Designing a binder for an Actinomyces thiamine-binding protein

Target, a thiamine-binding protein from Actinomyces: MLFAFSIAPATTPHDDGSMADIVARAVDVIRKSGLPHETNSMFTIVEGDWDQVMPVIKAACEAVGEVSPRVSLVLKADLRPGHTGEMTGKVERLDEQIAKLEA

Starting binder: SAPEREVMEALNVFLALYEKFGMSRENARRNARNYRRTFRRENPGVSPETEDRLFDAYDRQLDREMDAYDRRRRRAS

Here is the predicted structure of the unmutated complex.
């Protein structure tokens, strides 16, 4: 299964609107989770089974909640039980189809 | 000590996942084993001998702490 999510404080404790130090708390939990993961400018993507991933997302949200009274979670999941390697395989399959269009 | 600190911080994450966030013991061990690959990628300067030593200690400590938590939970129930 693939999970794409974004965790942010709903109210920032910094006057300049900075959230980087607060978001870093969530990223650290994900990095140490043992799950395959990728982070881009908008989302973190994690691969695993439901019971592997959801406790980690909850822990990441609670890490932000330690310093923010409100936490925003946006989560999209591709629920394909028993599938692995989808993070890389999806991109490779898409690249192959794009290459066919350009040939 | 930076690699040792990193591994100990990860140990604390897995203990929290098991004790506080409802992860099964089996999944906590699965995720902990997978963390070794992340550690290796992020710490390319650590020798294989040092990695083995750190993760042998890590694996034993994780099992001890999960066992201790299970004993406390049984007495409280």
């Amino acid at each position: 299964m693939l999970f794409a999510f974004s965790i942010a404080p709903a109210t920032t404790p910094h006057d300049d609107g900075s959230m980087a130090d607060i978001v870093a708390r969530a990223v650290d939990v994900i990095r140490k989770s043992g799950l395959p993961h990728e982070t881009n400018s908008m989302f973190t993507i994690v691969e695993g089974d439901w019971d592997q991933v959801m406790p980690v997302i909850k822990a990441a949200c609670e890490a932000v909640g330690e310093v923010s009274p409100r936490v925003s979670l946006v989560l999209k999941a591709d629920l394909r039980p028993g599938h692995t390697g989808e993070m890389t395989g999806k991109v490779e399959r898409l690249d192959e189809q794009i290459a066919k269009l350009e040939a | 000590s930076a690699p040792e600190r990193e591994v100990m911080e990860a140990l604390n994450v897995f203990l929290a996942l098991y004790e506080k966030f409802g992860m099964s013991r089996e999944n906590a061990r699965r995720n902990a084993r997978n963390y070794r690959r992340t550690f290796r990628r992020e710490n390319p300067g650590v020798s294989p001998e040092t990695e083995d030593r750190l993760f042998d200690a890590y694996d034993r400590q994780l099992d001890r702490e999960m066992d201790a938590y299970d004993r406390r939970r049984r007495r409280a129930s």

Every structure and effect described here is computed, and none has been confirmed by experiment.

1. Q: With alanine in place of the binder's Leu17, histidine in place of Phe21, tyrosine in place of Arg41 and aspartate in place of Glu42, is predicted binding stronger or weaker? A: Much weaker, with no reliable binding arrangement. Originally, Leu17 in helix 1 lies against target Pro55 and Val56, and loop residue Phe21 covers target Lys58, Ala59 and Glu62. In helix 2, Arg41 grazes target His37 and Glu42 pairs with target Arg31. Lost nonpolar contact is a plausible cause, but no single substitution can be blamed. The starting binder remains the parent sequence, the best design so far.

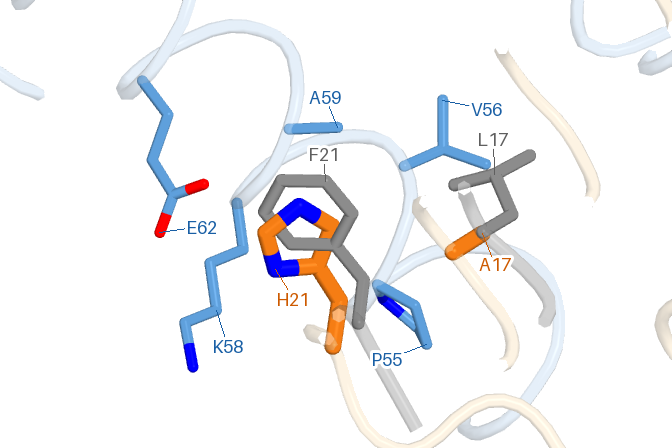
Histidine in place of Phe21 and alanine in place of Leu17 near target Pro55, Val56 and Ala59, with old side chains gray, new ones orange and target residues blue. Each close-up shows one of several predicted models, with close polar atoms joined by dashes; the description keeps to bonds found in a majority of the models.

2. Q: Would aspartate in place of Glu6 and glutamate in place of Arg30 improve on the parent sequence? A: No, it is predicted to be a lateral change, and neither is kept. Position 6 in helix 1 only brushes the target either way. In helix 2, Arg30 forms a salt bridge with target Asp49 and a hydrogen bond with target Gln52, whereas glutamate scarcely reaches Gln52. Those bonds appear dispensable.

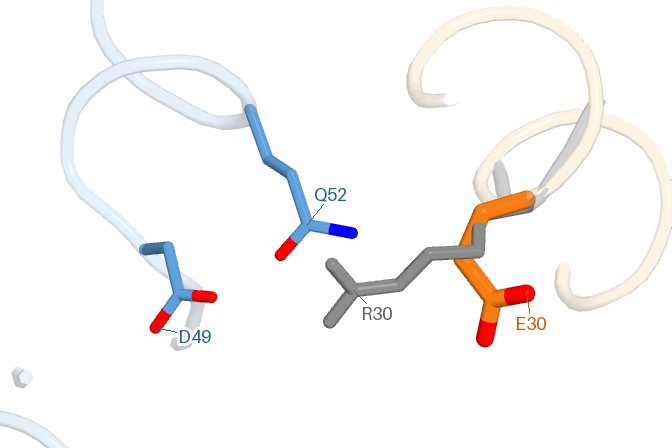
Glutamate in place of Arg30, with target Asp49 and Gln52.

3. Q: Should isoleucine in place of Ala10, phenylalanine in place of Met23, aspartate in place of Asn27 and leucine in place of Tyr35 leave binding intact or change it? A: Change it, much for the worse in the prediction, and no dependable complex forms. In the parent sequence, Ala10 (helix 1) and Tyr35 (helix 2) rest on target Lys32, while Met23 (loop) and Asn27 (helix 2) meet target Gln52. Two contact areas change together, leaving the cause open.

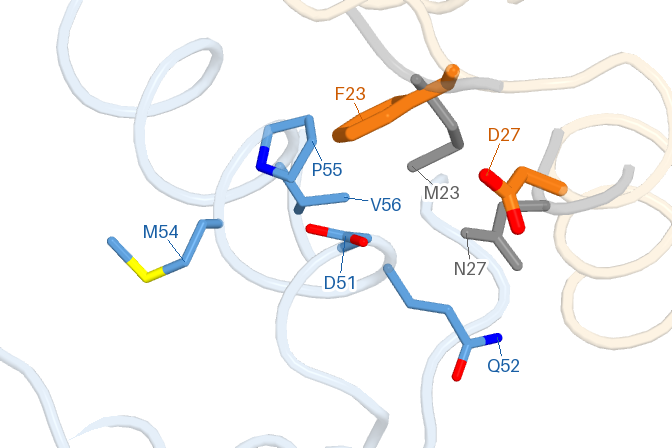
Phenylalanine in place of Met23 and aspartate in place of Asn27, overlaid on the earlier design's pose near target Gln52 and Pro55.

4. Q: Could you check whether arginine in place of Met23 and leucine in place of Tyr35 make a better binder? A: No, a far poorer one is predicted, with no trustworthy placement. Arginine puts a charge where methionine touches target Gln52 and Pro55, and leucine removes the ring lying against target Lys32. Either could be responsible.

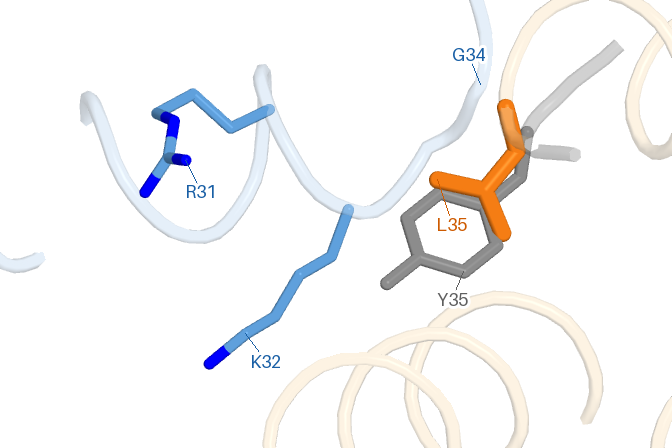
Leucine in place of Tyr35, with target Arg31, Lys32 and Gly34.

5. Q: With histidine in place of Phe14, does the binder become less sticky? A: No, it is predicted to become stickier. Phenylalanine in helix 1 simply leans on target Lys32 and Ser33. Histidine keeps the Ser33 contact and hydrogen-bonds to the backbone of Lys32. A polar ring probably suits the end of this target helix, where backbone carbonyls tend to be available. This variant becomes the parent sequence.

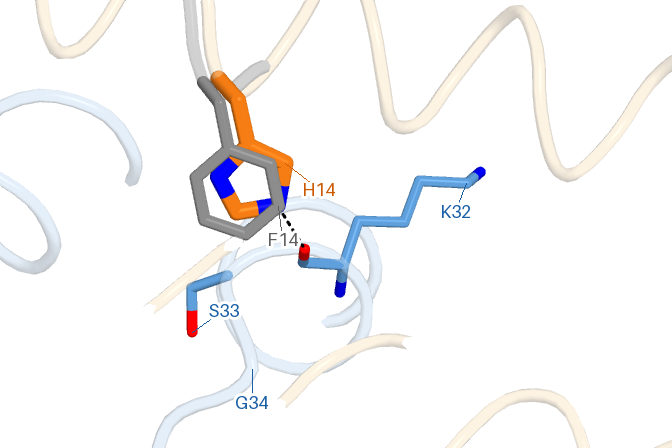
Histidine in place of Phe14, with target Lys32, Ser33 and Gly34.

6. Q: Is binding stronger or weaker with methionine in place of Leu17? A: Predicted to be much weaker, and the binder finds no convincing position. Both side chains are nonpolar, so the fit against target Pro55 and Val56 seems to depend on leucine's branched shape as well as its oiliness.

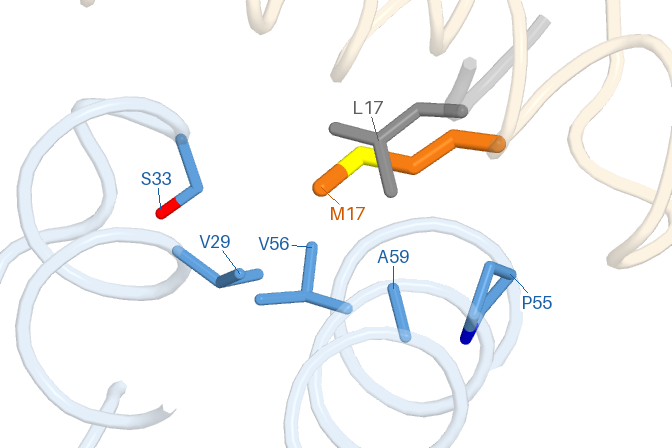
Methionine in place of Leu17, with target Val29, Pro55 and Val56.

7. Q: Would arginine in place of Glu6, tryptophan in place of Leu17, tyrosine in place of Phe21 and tryptophan in place of Arg30 be an improvement? A: No, a large predicted setback, without a credible complex. In the parent sequence, Glu6 pairs with target Arg31, Arg30 pairs with target Asp49, and Leu17 and Phe21 share target Pro55. The variant removes both charge pairings and enlarges both nonpolar residues, and these effects cannot be separated.

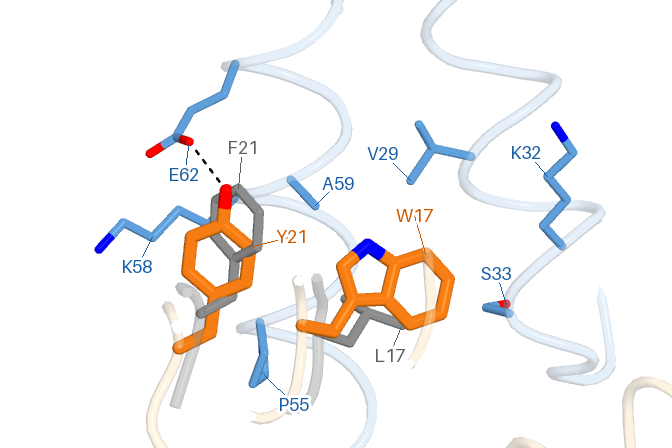
Tyrosine in place of Phe21 and tryptophan in place of Leu17, near target Pro55, Lys58 and Ala59.

8. Q: Should glutamine in place of Glu19 and glutamate in place of Ala57 leave binding intact or change it? A: Change it, for the better in the model. Neither position, in helices 1 and 3 respectively, touches the target steadily before or after, so contacts do not explain the gain. Both substitutions join the parent sequence.

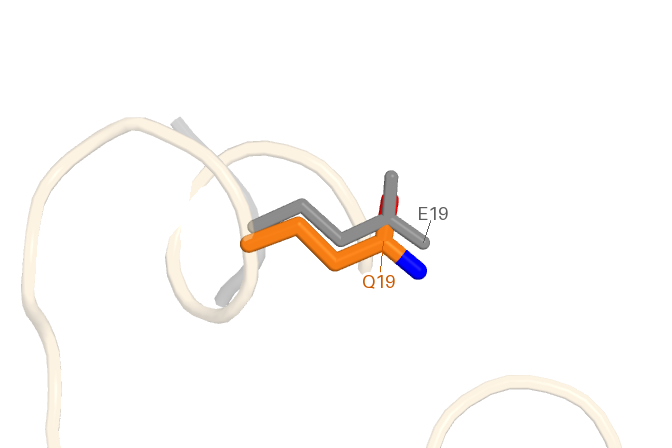
Glutamine in place of Glu19, with no target residue close enough to show.

9. Q: Is the variant with glutamate in place of Arg30 and tryptophan in place of Tyr35 a better binder than the parent sequence? A: No, it is predicted to be far poorer. Glutamate hydrogen-bonds to target Gln52, which arginine now only skims, and tryptophan reaches target Gly34 as well as Lys32. However, binder Asn31 loses its hydrogen bond to Gln52 while meeting target Leu35, and binder His14 stops resting on target Ser33. The larger ring may displace its neighbors.

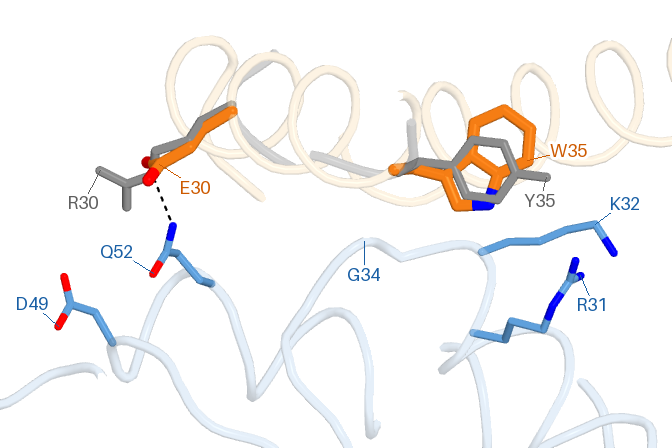
Tryptophan in place of Tyr35 and glutamate in place of Arg30, with target Lys32, Gly34 and Gln52.

10. Q: Do alanine in place of Phe39 and glutamate in place of Asp63 make the binder less sticky? A: Yes, much less sticky by prediction. Neither position, in helices 2 and 3 respectively, contacts the target steadily, and binder His14 even gains a hydrogen bond to the backbone of target Ser33. The contacts offer no explanation, though losing a large ring might loosen the binder's own fold.

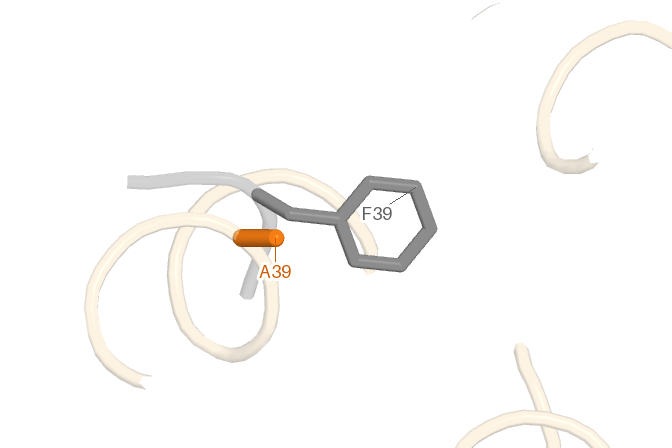
Alanine in place of Phe39, with no target residue within drawing range.

11. Q: With leucine in place of Asn31, is predicted binding stronger or weaker? A: Neither; about equal. This helix 2 position trades a hydrogen bond to target Gln52 for nonpolar contact with target Leu35, and binder His14 adds a bond to the backbone of target Ser33. Gains and losses seem to cancel, and the parent sequence stands.

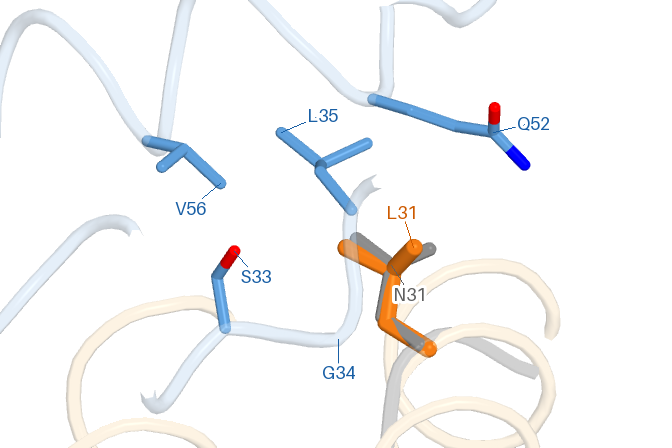
Leucine in place of Asn31, with target Leu35 and Gln52.

12. Q: Would arginine in place of Glu9, isoleucine in place of Ala10, phenylalanine in place of Leu17 and aspartate in place of Asn27 improve the design? A: No, the model gives a large setback and no reliable docking. Glu9 in helix 1 forms a salt bridge with target Lys32, which arginine would tend to repel. The variant also adds bulk beside Lys32 and target Pro55, and a charge beside target Gln52. Any of these could contribute.

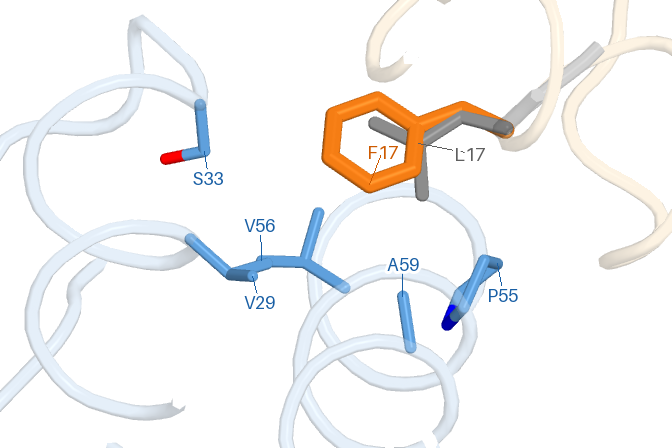
Phenylalanine in place of Leu17, with target Val29, Pro55 and Val56.

13. Q: Should arginine in place of Asp56 and alanine in place of Glu57 leave binding intact or change it? A: Change it, for the worse as modelled. Neither helix 3 position holds a target contact. Binder Asn31 gains contact with target Gln52, and binder Glu9 moves away from the like charge of target Asp28, neither of which explains a decline. The variant partly undoes variant 8, hinting that negative charge here helps indirectly.

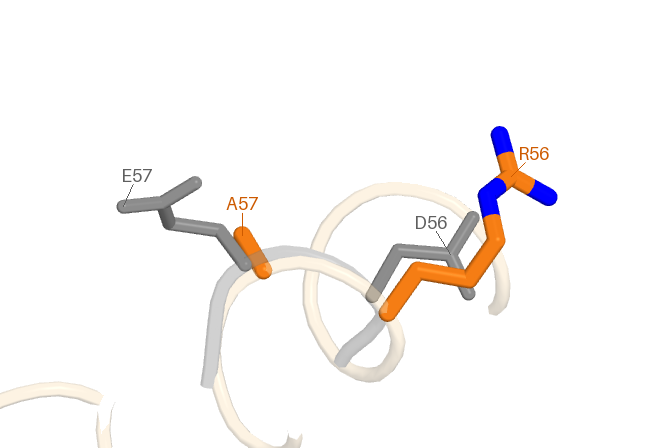
Arginine in place of Asp56 and alanine in place of Glu57, with no target residue nearby.

14. Q: Could you tell me whether tryptophan in place of Tyr35, alone, makes a better binder? A: No, a far poorer one is predicted. Tryptophan still lies against target Lys32, and binder Asn31 gains contact with target Gln52, so the contacts do not reveal why. This substitution is enough to cause a large loss and may account for variant 9.

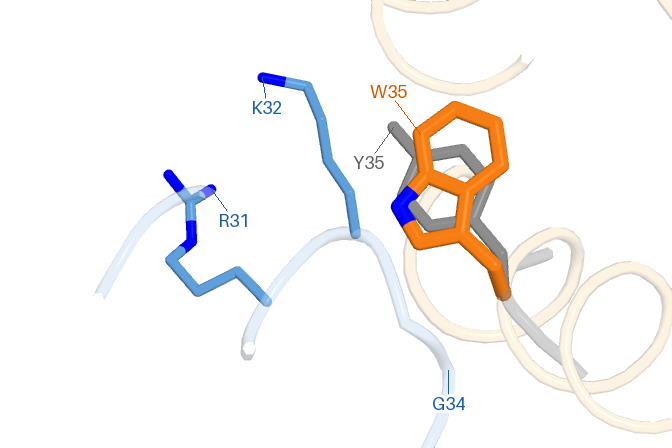
Tryptophan in place of Tyr35, with target Arg31, Lys32 and Gly34.

15. Q: With aspartate in place of Phe21 and leucine in place of Asn31, does the binder become less sticky? A: Yes, far less sticky in the prediction. Aspartate gains a salt bridge with target Lys58, but gives up the ring's contact with target Pro55, Ala59 and Glu62 and brings a like charge near Glu62. Leucine again meets target Leu35. Since it is neutral alone, aspartate is the likely cause.

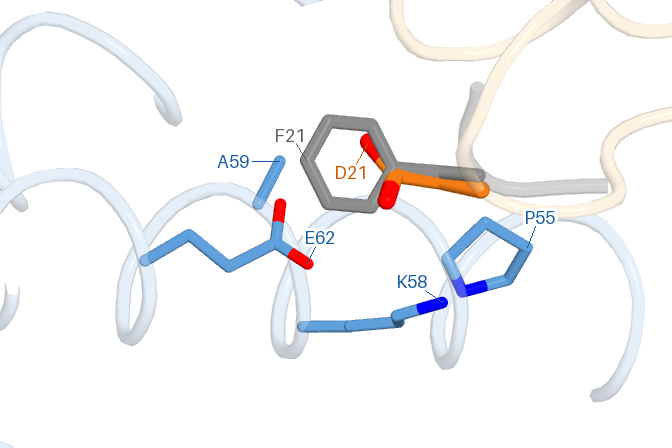
Aspartate in place of Phe21, with target Pro55, Lys58, Ala59 and Glu62.

16. Q: Is predicted binding stronger or weaker with arginine in place of Phe21? A: Much weaker, with no dependable placement. Arginine could in principle pair with target Glu62, but target Lys58 is also close. With both charges faring badly, this patch seems to favor an uncharged ring spread over target Pro55 and Ala59.

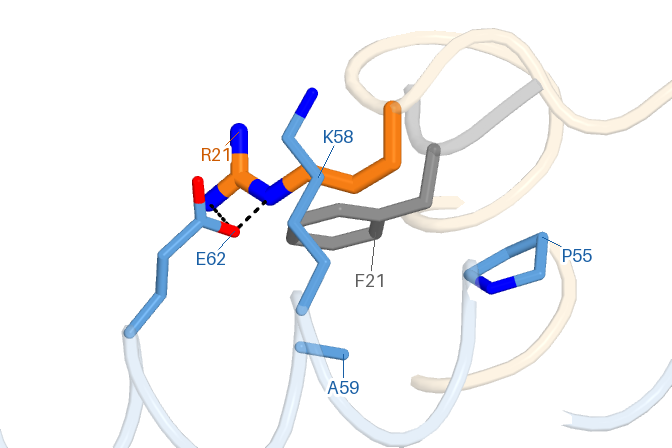
Arginine in place of Phe21, with target Pro55, Lys58, Ala59 and Glu62.

17. Q: Would arginine in place of Glu4, glutamate in place of Arg30, leucine in place of Asn31 and glutamine in place of Thr38 improve on the parent sequence? A: Yes, a predicted improvement, and all four are carried forward. Glu30 hydrogen-bonds to target Gln52, perhaps replacing the bond Asn31 gives up, while Leu31 meets target Leu35. In helix 2, Gln38 bonds to the backbone of target Arg31, a residue threonine only grazes. Position 4 in helix 1 makes no steady contact. Binder His14 adds its bond to target Ser33, and binder Glu42 loses its salt bridge with target Arg31. The credit belongs to the set.

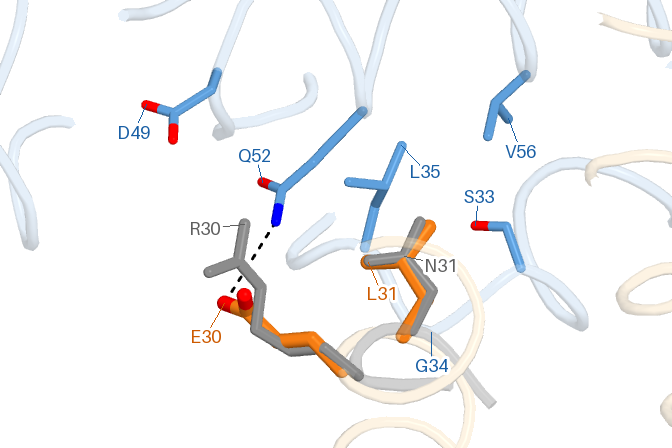
Leucine in place of Asn31 and glutamate in place of Arg30, with target Leu35, Asp49 and Gln52.

18. Q: Should glutamate in place of Ala10 and phenylalanine in place of Leu31 leave binding intact or change it? A: Change it, much for the worse by prediction, leaving no convincing complex. Ala10 sits against target Lys32 and Leu31 against target Leu35. Both replacements are larger, so crowding at either site could outweigh any attraction between glutamate and lysine.

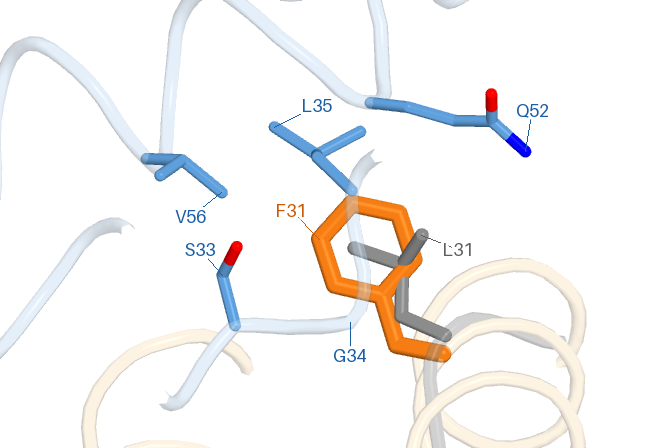
Phenylalanine in place of Leu31, overlaid on the earlier design's pose near target Gly34, Leu35 and Val56.

19. Q: Does phenylalanine in place of Ala10 give a better binder than the parent sequence? A: No, it is predicted to be far poorer. The ring touches target Lys32, but binder Glu9 and Tyr35 no longer lie against that lysine, and binder Gln38 loses its bond to target Arg31. Added bulk probably pushes these partners apart.

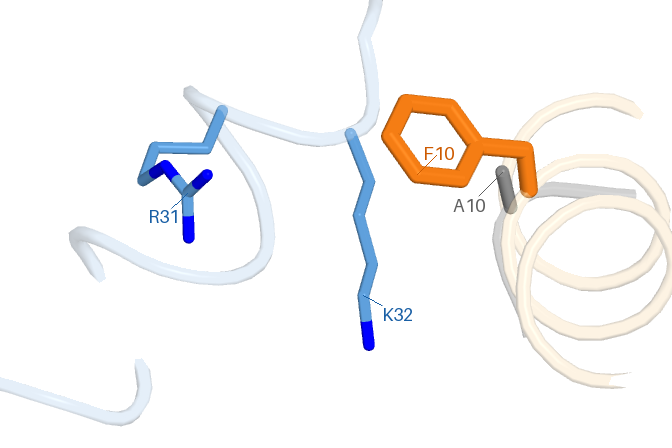
Phenylalanine in place of Ala10, with target Arg31 and Lys32.

The best design is variant 17, which also carries the substitutions of variants 5 and 8. It is predicted to bind far better than the starting binder, with a confidently modelled interface.

Final binder: SAPRREVMEALNVHLALYQKFGMSRENARELARNYRRQFRRENPGVSPETEDRLFDEYDRQLDREMDAYDRRRRRAS

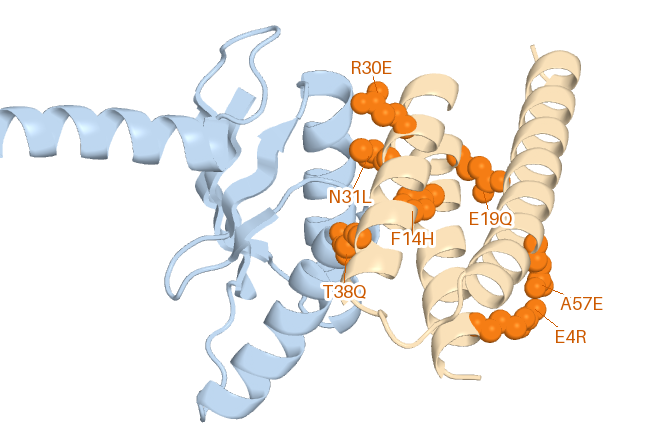
The final complex, with the target pale blue, the binder pale orange and side chains that differ from the start as orange spheres.

The predictions favor a binder that surrounds target Lys32 with an acidic Glu9, a small Ala10, a nonpolar Val13 and the ring of Tyr35. They favor hydrogen bonds to the nearby target backbone, from His14 to Lys32 and Ser33 and, as part of a combination, from Gln38 to Arg31. On the target helix bearing Pro55, Val56 and Ala59, they favor the binder's branched Leu17 and aromatic Phe21. Binder Met23, Asn27 and Glu30 meet target Gln52, and binder Leu31 covers target Leu35, though positions 30 and 31 tolerate alternatives.

The predictions disfavor bulk at binder position 10, tryptophan at 35, either charge at 21 and even the conservative methionine at 17. Substitutions away from the interface also shift predicted binding in both directions, so those positions cannot be assumed free to change.